Interviewer: The target is bacterial 6-carboxy-5,6,7,8-tetrahydropterin synthase: MEIYKDFSFDSAHFLPHVPEGHKCKNMHGHTYRLRVFVKGERHPHLGWIMDFKELKDIINPLIDQLDHKLINDIKGLENPTAENITVWIWDNIKPLLSNLSKIELYETPTTGVIYNGE

The starting design, our first template, is a 65-residue minibinder: RSAADRFIEQLQEAHGGELTERQAEIFISALQNSRESIREQFGLSDADVDEAIRILEELARELAQ

Backbone model:
């Protein structure tokens, strides 16, 4: 059984390695949506896999590092494609959340990255 | 036109020609927190960044009304 919680952050970025004249070389912003999945079994007494507040409290500090920031200034995100941001988020969450099973990062309502660590 | 004006036009073009109040606030914050990286990438002086922040602040105030 999987549970999930959604998060949002607004960030600026530019893609430094795209060809000259490509619009993504200019600074622009997105409202990113992050879905974090946890896989597990229901607790026999509590009935949940984990408290959603605990999940929120684990993830919110990472959201604060991204929100209202230029992502390019974050170490390891100097080339902040949606794919690279997704892997960076995973690598920062996984040590804190052993049952992390998947994340989804949406750069727009219709475009996103799905990543499960592989 | 100044380098600050050209920079703001590029931001607006990336967002369909106009910015929302929320977008202007994001870019103000980015310019304040990442001044040196933005200056280097986009060939802006400190004065250009200060002017861009003032333009975005005025735009955000107008959009809030």

Where do they meet?

Designer: The binder's Phe7, Leu11, Phe27, Ile38 and Phe42, from three helices, gather around target Met27, and its third helix also covers target Phe14 and Leu70. Binder Arg22 forms a salt bridge with target Asp10. Binder His15 and Ser29 hydrogen-bond to the target backbone at Gly29 and His68 respectively, and binder Ser34 and Ser37 to target Asp73. None of these binders has been made or tested; structures and outcomes alike are computed.

Interviewer: Would mutating the binder's glutamine 10 to asparagine and serine 29 to arginine leave binding unaffected?

Designer: No, predicted binding drops. Binder Asn10, in the first helix, settles against target Asn26, which glutamine only grazes. Binder Arg29, in the second, still touches target His68 but loses the backbone hydrogen bond. Their effects can't be separated here.

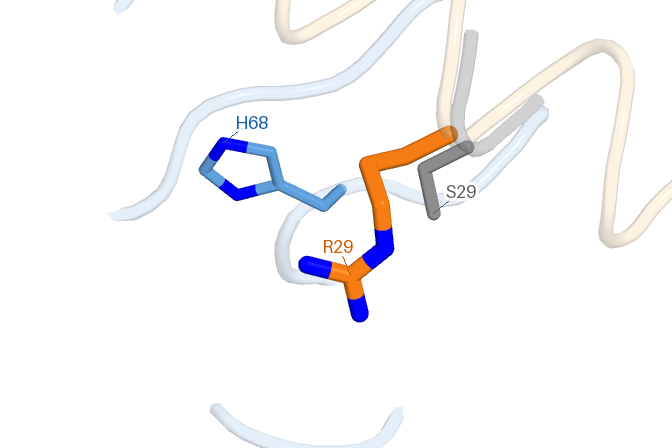
Serine 29 to arginine beside target His68, with the old side chain gray, the new one orange and target residues blue. Throughout, dashed lines are the polar contacts of just the one model drawn; the description keeps to bonds found in a majority of the models.

Interviewer: Are histidine 15 to phenylalanine, isoleucine 26 to valine and serine 29 to threonine favourable together?

Designer: Unfavourable, by prediction. Binder Val26 keeps isoleucine's partners, but the hydrogen bonds to target Gly29 and His68 both disappear. Phenylalanine can lean on target His28, yet it lacks histidine's ring nitrogens for hydrogen bonding, which may contribute.

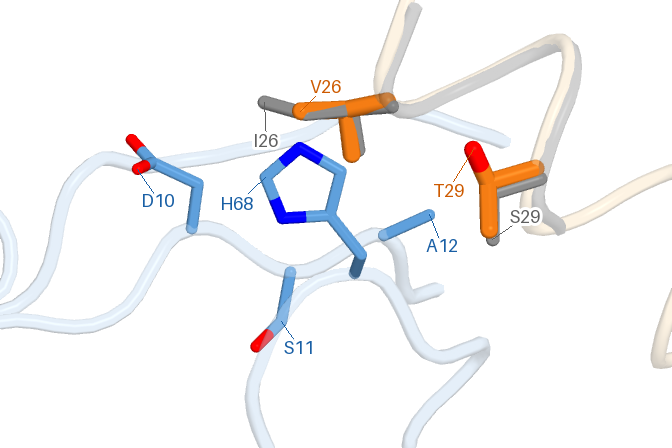
Isoleucine 26 to valine and serine 29 to threonine, with target Asp10, Ser11, Ala12 and His68.

Interviewer: Is the variant with serine 34 to tyrosine, serine 37 to arginine and phenylalanine 42 to threonine an improvement or a regression?

Designer: A large predicted regression. The binder can't be placed reliably, so its new contacts are unknown. Bulky residues replace both serines that bond to target Asp73, and the ring covering target Phe14, Asn26 and Met27 is gone. Any of these could matter.

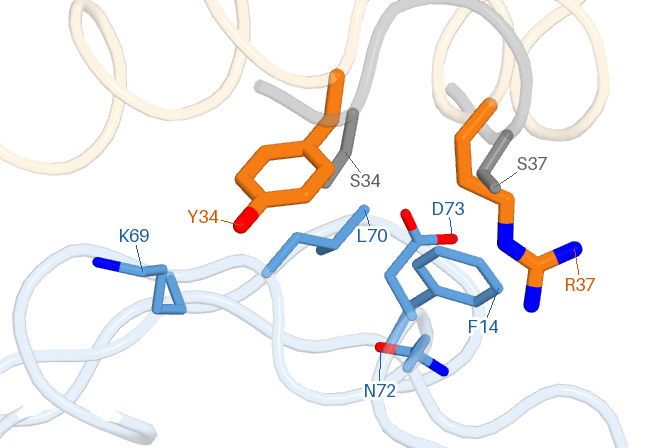
Serine 34 to tyrosine and serine 37 to arginine, near target Phe14, Leu70 and Asp73.

Interviewer: Would glutamine 10 to lysine, arginine 22 to leucine and phenylalanine 27 to tyrosine hurt the binder's grip?

Designer: Yes, modelled binding weakens sharply, and no trustworthy arrangement emerges. Leucine cannot form the salt bridge with target Asp10, and tyrosine adds a hydroxyl to a ring lying against target Ala12, Met27, His28 and Gly29. Both are only suspects.

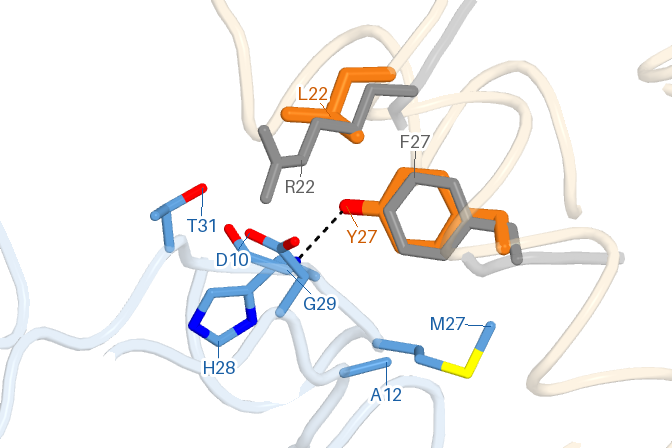
Phenylalanine 27 to tyrosine and arginine 22 to leucine, with target Asp10, Ala12, Met27 and His28.

Interviewer: Does binding stay the same with alanine 14 to asparagine, serine 29 to glutamate and asparagine 33 to arginine?

Designer: Essentially yes, as predicted, so the template stays. Binder Asn14 gains hydrogen bonds to the backbone of target Lys23 and Met27. However, binder Glu29 loses serine's bond, and binder Arg33 brings positive charge against target Lys69, also positive. Gains and costs may cancel.

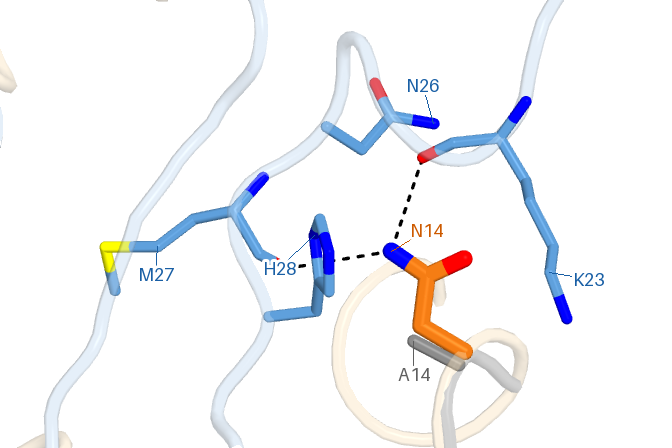
Alanine 14 to asparagine among target Lys23, Asn26, Met27 and His28.

Interviewer: Favourable or unfavourable: serine 29 to arginine with glutamine 41 to asparagine?

Designer: Unfavourable for computed binding. The shorter binder Asn41 still reaches target Phe14, but its neighbour Phe42 leaves target Asn26. The bond to target His68's backbone passes from binder position 29 to Asn33, and binder Arg22 gains one to target Thr31. These mixed changes don't clearly explain the decline.

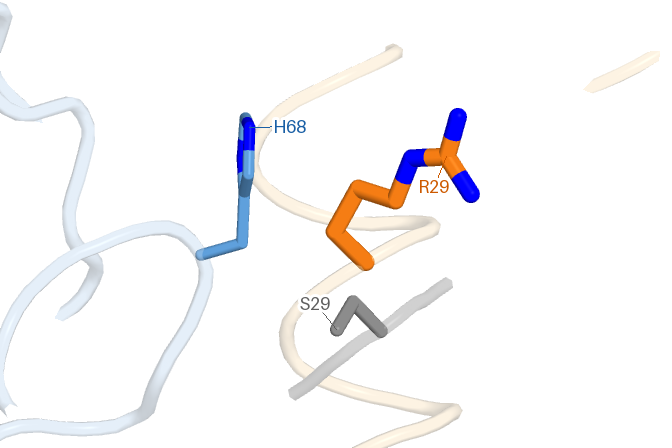
Serine 29 to arginine next to target His68.

Interviewer: Does isoleucine 26 to valine with alanine 30 to glutamate improve on the template or fall behind?

Designer: It falls far behind in the predictions. Binder Glu30 bonds to target Ala12's backbone and presses against target His68 and Lys69. Meanwhile, binder Val26 loses target Ser11, binder Phe27 loses target Ala12, and binder Ser29 loses its hydrogen bond. A long, charged side chain replacing alanine may crowd its neighbours and be costly to bury.

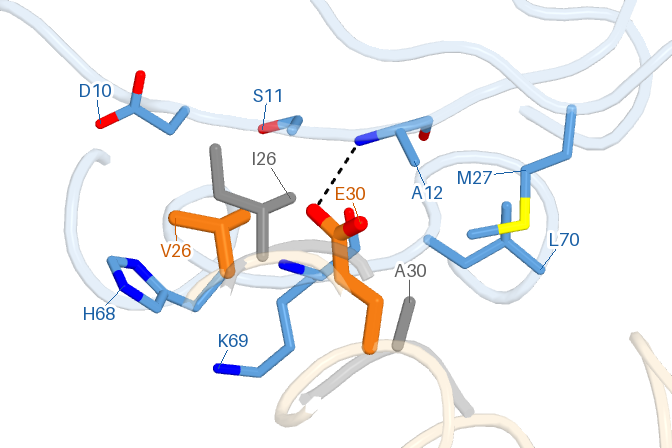
Alanine 30 to glutamate and isoleucine 26 to valine, with target Ser11, Ala12, His68 and Lys69.

Interviewer: Would leucine 11 to valine, arginine 22 to serine and phenylalanine 42 to arginine loosen the hold?

Designer: Yes, expected binding is much weaker, with no dependable model of the complex. The variant removes the salt-bridging arginine and alters two hydrophobic partners of target Met27, shortening one and charging the other. That plausibly undermines two regions at once.

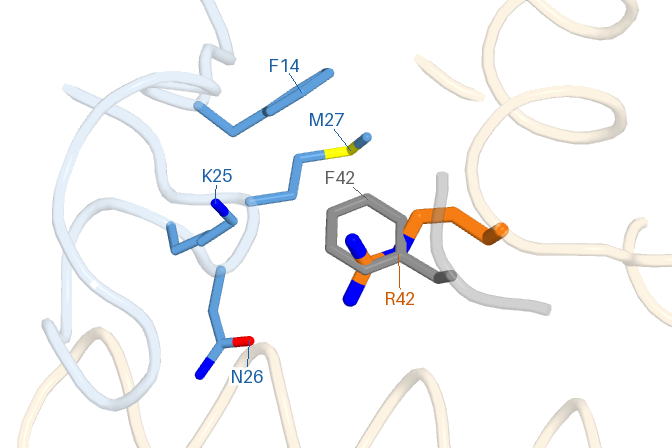
Phenylalanine 42 to arginine near target Phe14, Lys25, Asn26 and Met27.

Interviewer: Is binding unaffected by serine 29 to arginine with glutamate 40 to arginine?

Designer: No, it is predicted to drop. Binder position 40 has no lasting target contact either way. Binder Arg29 again lacks serine's bond, while binder Arg22 and Asn33 gain bonds to target Thr31 and His68 respectively. The contacts leave the cause unclear.

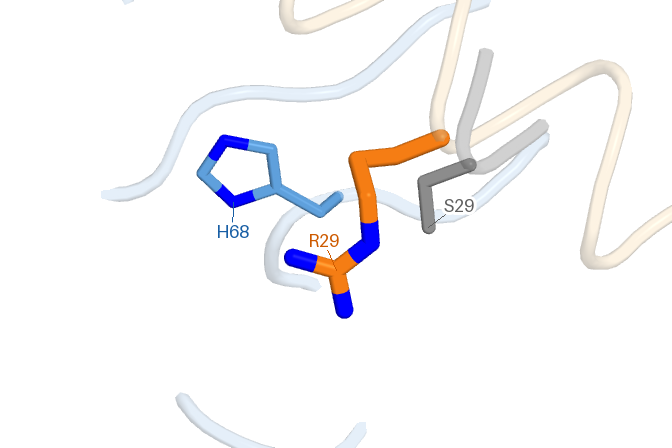
Serine 29 to arginine, shown with target His68.

Interviewer: Are leucine 11 to methionine, leucine 31 to alanine and serine 37 to threonine favourable or unfavourable?

Designer: Favourable for predicted binding, and all three enter the template. Binder Thr37 keeps the hydrogen bond to target Asp73 and adds packing against target Phe14 and Leu70, as suits a hydroxyl paired with a methyl group. Binder Met11 stays on target Met27, and position 31 makes no steady contact. Binder Gln10, Ala14 and Ala30 also settle onto the target. Threonine is an appealing explanation, but its effect isn't isolated.

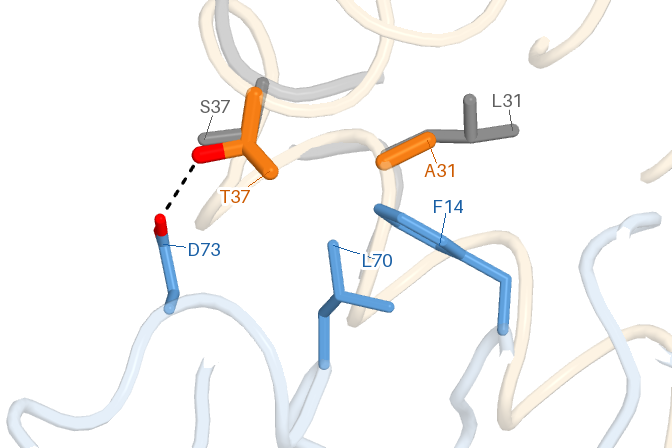
Serine 37 to threonine and leucine 31 to alanine, with target Phe14, Leu70 and Asp73.

Interviewer: Against that template, are histidine 15 to serine, asparagine 33 to tyrosine and serine 34 to asparagine an improvement or a regression?

Designer: A computed regression. Binder Tyr33 meets target Lys69, and Asn34, in the binder's loop, adds a bond to target Leu70's backbone. But binder Ser15 seems too short to keep the bond to target Gly29, and binder Ala30 leaves target Leu70. Those losses may outweigh the gains.

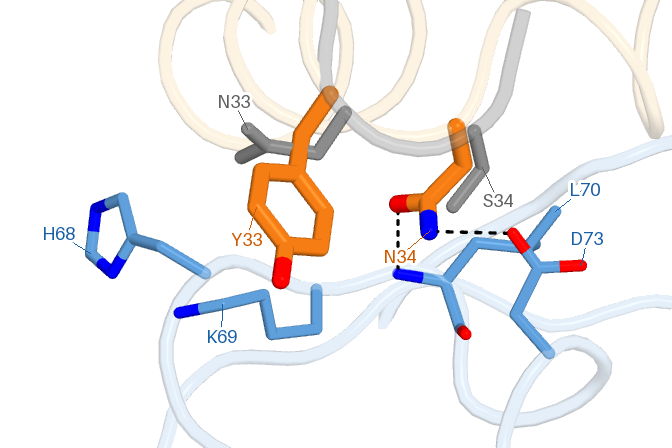
Serine 34 to asparagine and asparagine 33 to tyrosine, with target His68, Lys69, Leu70 and Asp73.

Interviewer: Would glutamine 10 to arginine with phenylalanine 42 to isoleucine hurt the grip?

Designer: Yes, severely, in the model. Binder Arg10 keeps the contact with target Asn26. Binder Ile42 retains only target Phe14, losing Asn26 and Met27, and binder Ile38 comes away from target Met27 and Leu70. This suggests that hydrophobicity alone is insufficient at position 42, where the ring's reach may help seat the third helix.

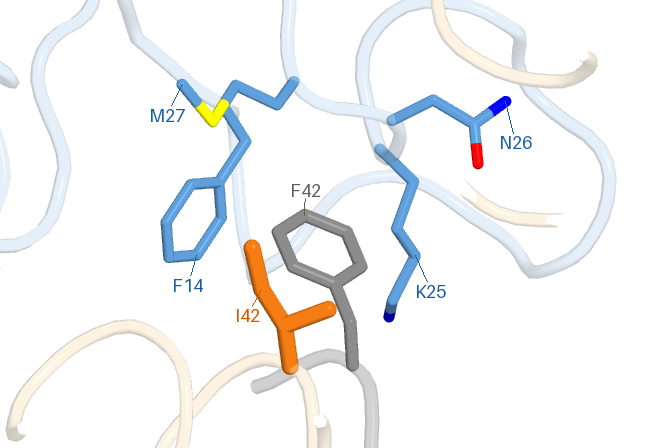
Phenylalanine 42 to isoleucine near target Phe14, Lys25, Asn26 and Met27.

Interviewer: Would methionine 11 to alanine, asparagine 33 to arginine and glutamine 41 to asparagine leave binding unchanged?

Designer: Yes, predicted binding is about the same, and the template is kept. Binder Ala11 hardly reaches target Met27, binder Phe27 loses target Gly29, and binder Arg33 approaches the like-charged target Lys69. Binder Asn41 holds onto target Phe14. Perhaps the other side chains around target Met27 make position 11 forgiving.

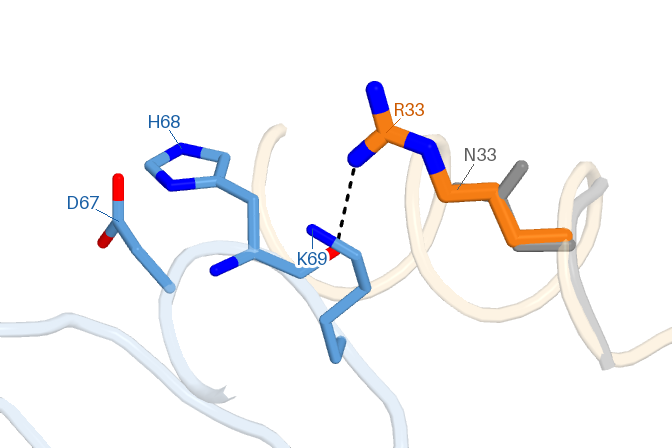
Asparagine 33 to arginine beside target Asp67, His68 and Lys69.

Interviewer: Is it favourable to combine phenylalanine 27 to threonine, serine 29 to glutamine and serine 34 to tyrosine?

Designer: It is predicted to be unfavourable. Binder Thr27 keeps target Met27 and His28 but not Ala12 or Gly29. Binder Gln29 bonds to target His68, though no longer through the backbone. Binder Tyr34 touches target Asp73 without hydrogen bonding, and binder Ala30 and Ile38 both lose target Leu70. That disruption may matter, as may putting a polar residue against methionine.

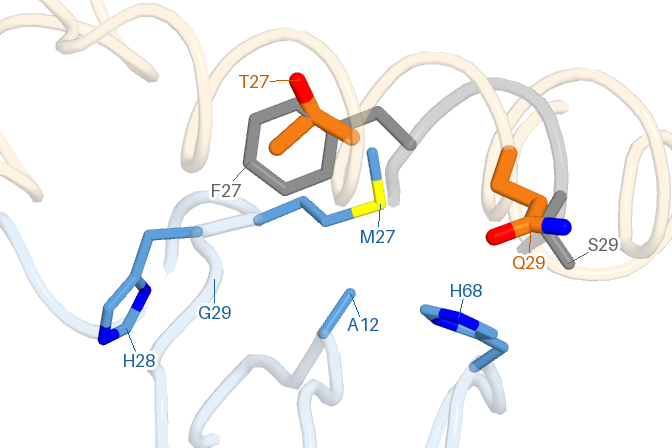
Phenylalanine 27 to threonine and serine 29 to glutamine, with target Ala12, Met27, His28, Gly29 and His68.

Interviewer: Is glutamine 10 to asparagine with phenylalanine 27 to leucine a step forward or back?

Designer: Forward, by prediction, and both join the template. Binder Asn10 stays on target Asn26. Binder Leu27 keeps target Met27 and His28 while giving up Ala12 and Gly29, and binder Ala30 now reaches target Met27. Threonine shows those same changes, so contacts alone don't explain the gain. Leucine's nonpolar side chain may suit the methionine better, though the asparagine could contribute.

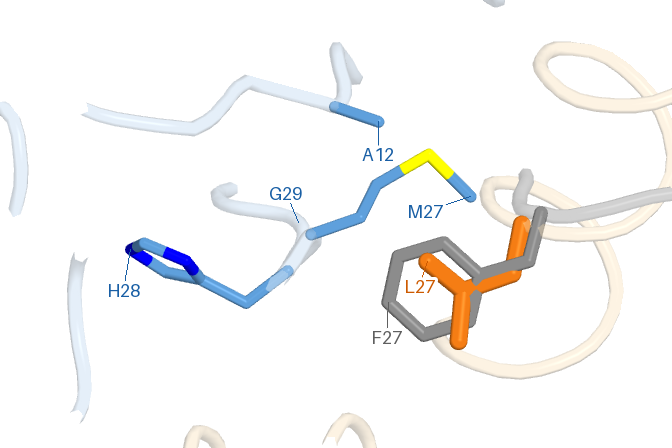
Phenylalanine 27 to leucine among target Ala12, Met27, His28 and Gly29.

Interviewer: Would glutamate 21 to leucine, glutamate 58 to arginine and glutamate 62 to arginine weaken the hold?

Designer: No, binding is expected to hold steady, and they aren't adopted. These positions, in the binder's second and fourth helices, have no persistent target contact before or after, which probably explains why such a large charge shift is tolerated.

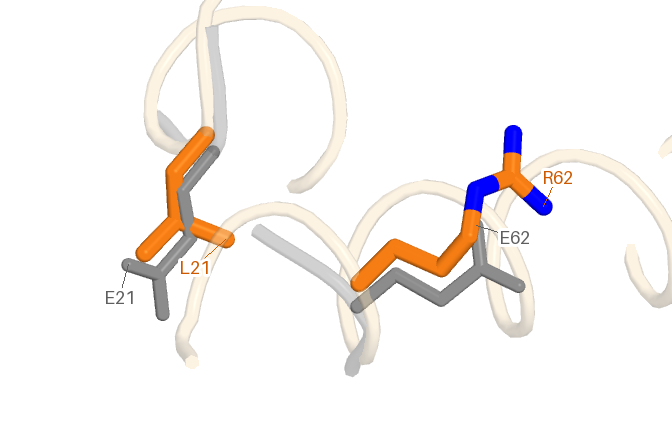
Glutamate 21 to leucine and glutamate 62 to arginine, with no target residue near enough to draw.

Interviewer: Is it true that glutamate 13 to aspartate with serine 29 to arginine leaves binding unaffected?

Designer: Yes, essentially, in the predictions, so the template stands. Binder position 13 only brushes target Lys23 either way. Binder Arg29 loses the bond to target His68, and binder Ala30 slips off target Met27. Neither contact appears indispensable in this template.

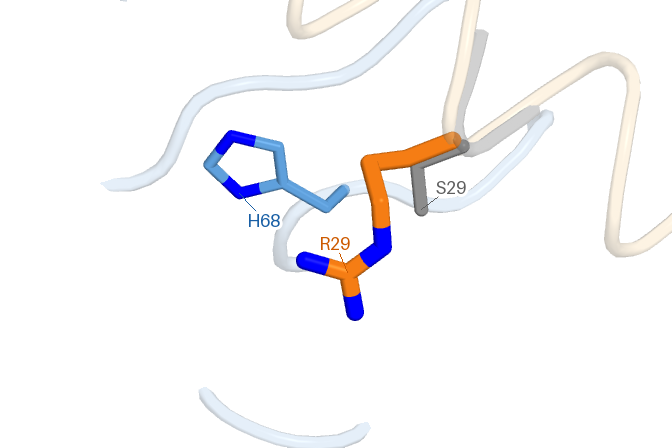
Serine 29 to arginine alongside target His68.

Interviewer: Which design is best overall?

Designer: The one carrying glutamine 10 to asparagine, leucine 11 to methionine, phenylalanine 27 to leucine, leucine 31 to alanine and serine 37 to threonine. It is predicted to be far better than the start, with a confidently modelled interface: RSAADRFIENMQEAHGGELTERQAEILISAAQNSRETIREQFGLSDADVDEAIRILEELARELAQ

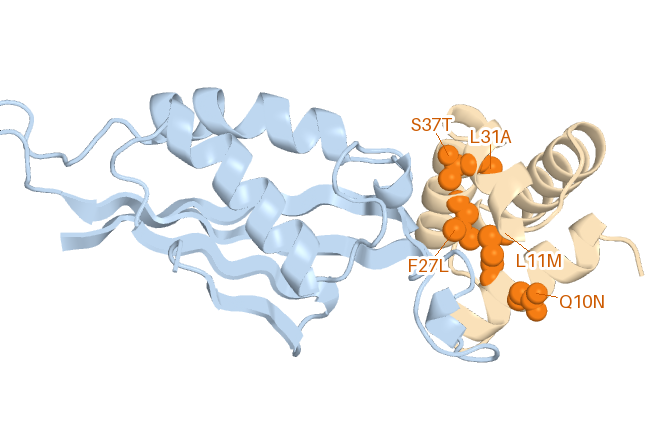
The whole final complex, target pale blue and binder pale orange, with side chains that differ from the start as orange spheres.

Interviewer: What does this target want from a binder?

Designer: The predictions favour hydrophobic cover over target Met27, Phe14 and Leu70. On the binder, that means leucine at 27, isoleucine at 38, phenylalanine at 42 and a small residue at 30, with more latitude at 11. Around that patch, they favour binder His15 bonding to target Gly29's backbone, binder Arg22 pairing with target Asp10, and the compact hydroxyl residues Ser34 and Thr37 facing target Asp73. Serine is a reasonable choice at binder position 29, though replaceable.

They disfavour variants that put glutamate at binder position 30 or tyrosine at 34, or that give up the binder's His15, Arg22 or Phe42. Since every variant combines mutations, each of these preferences remains an inference.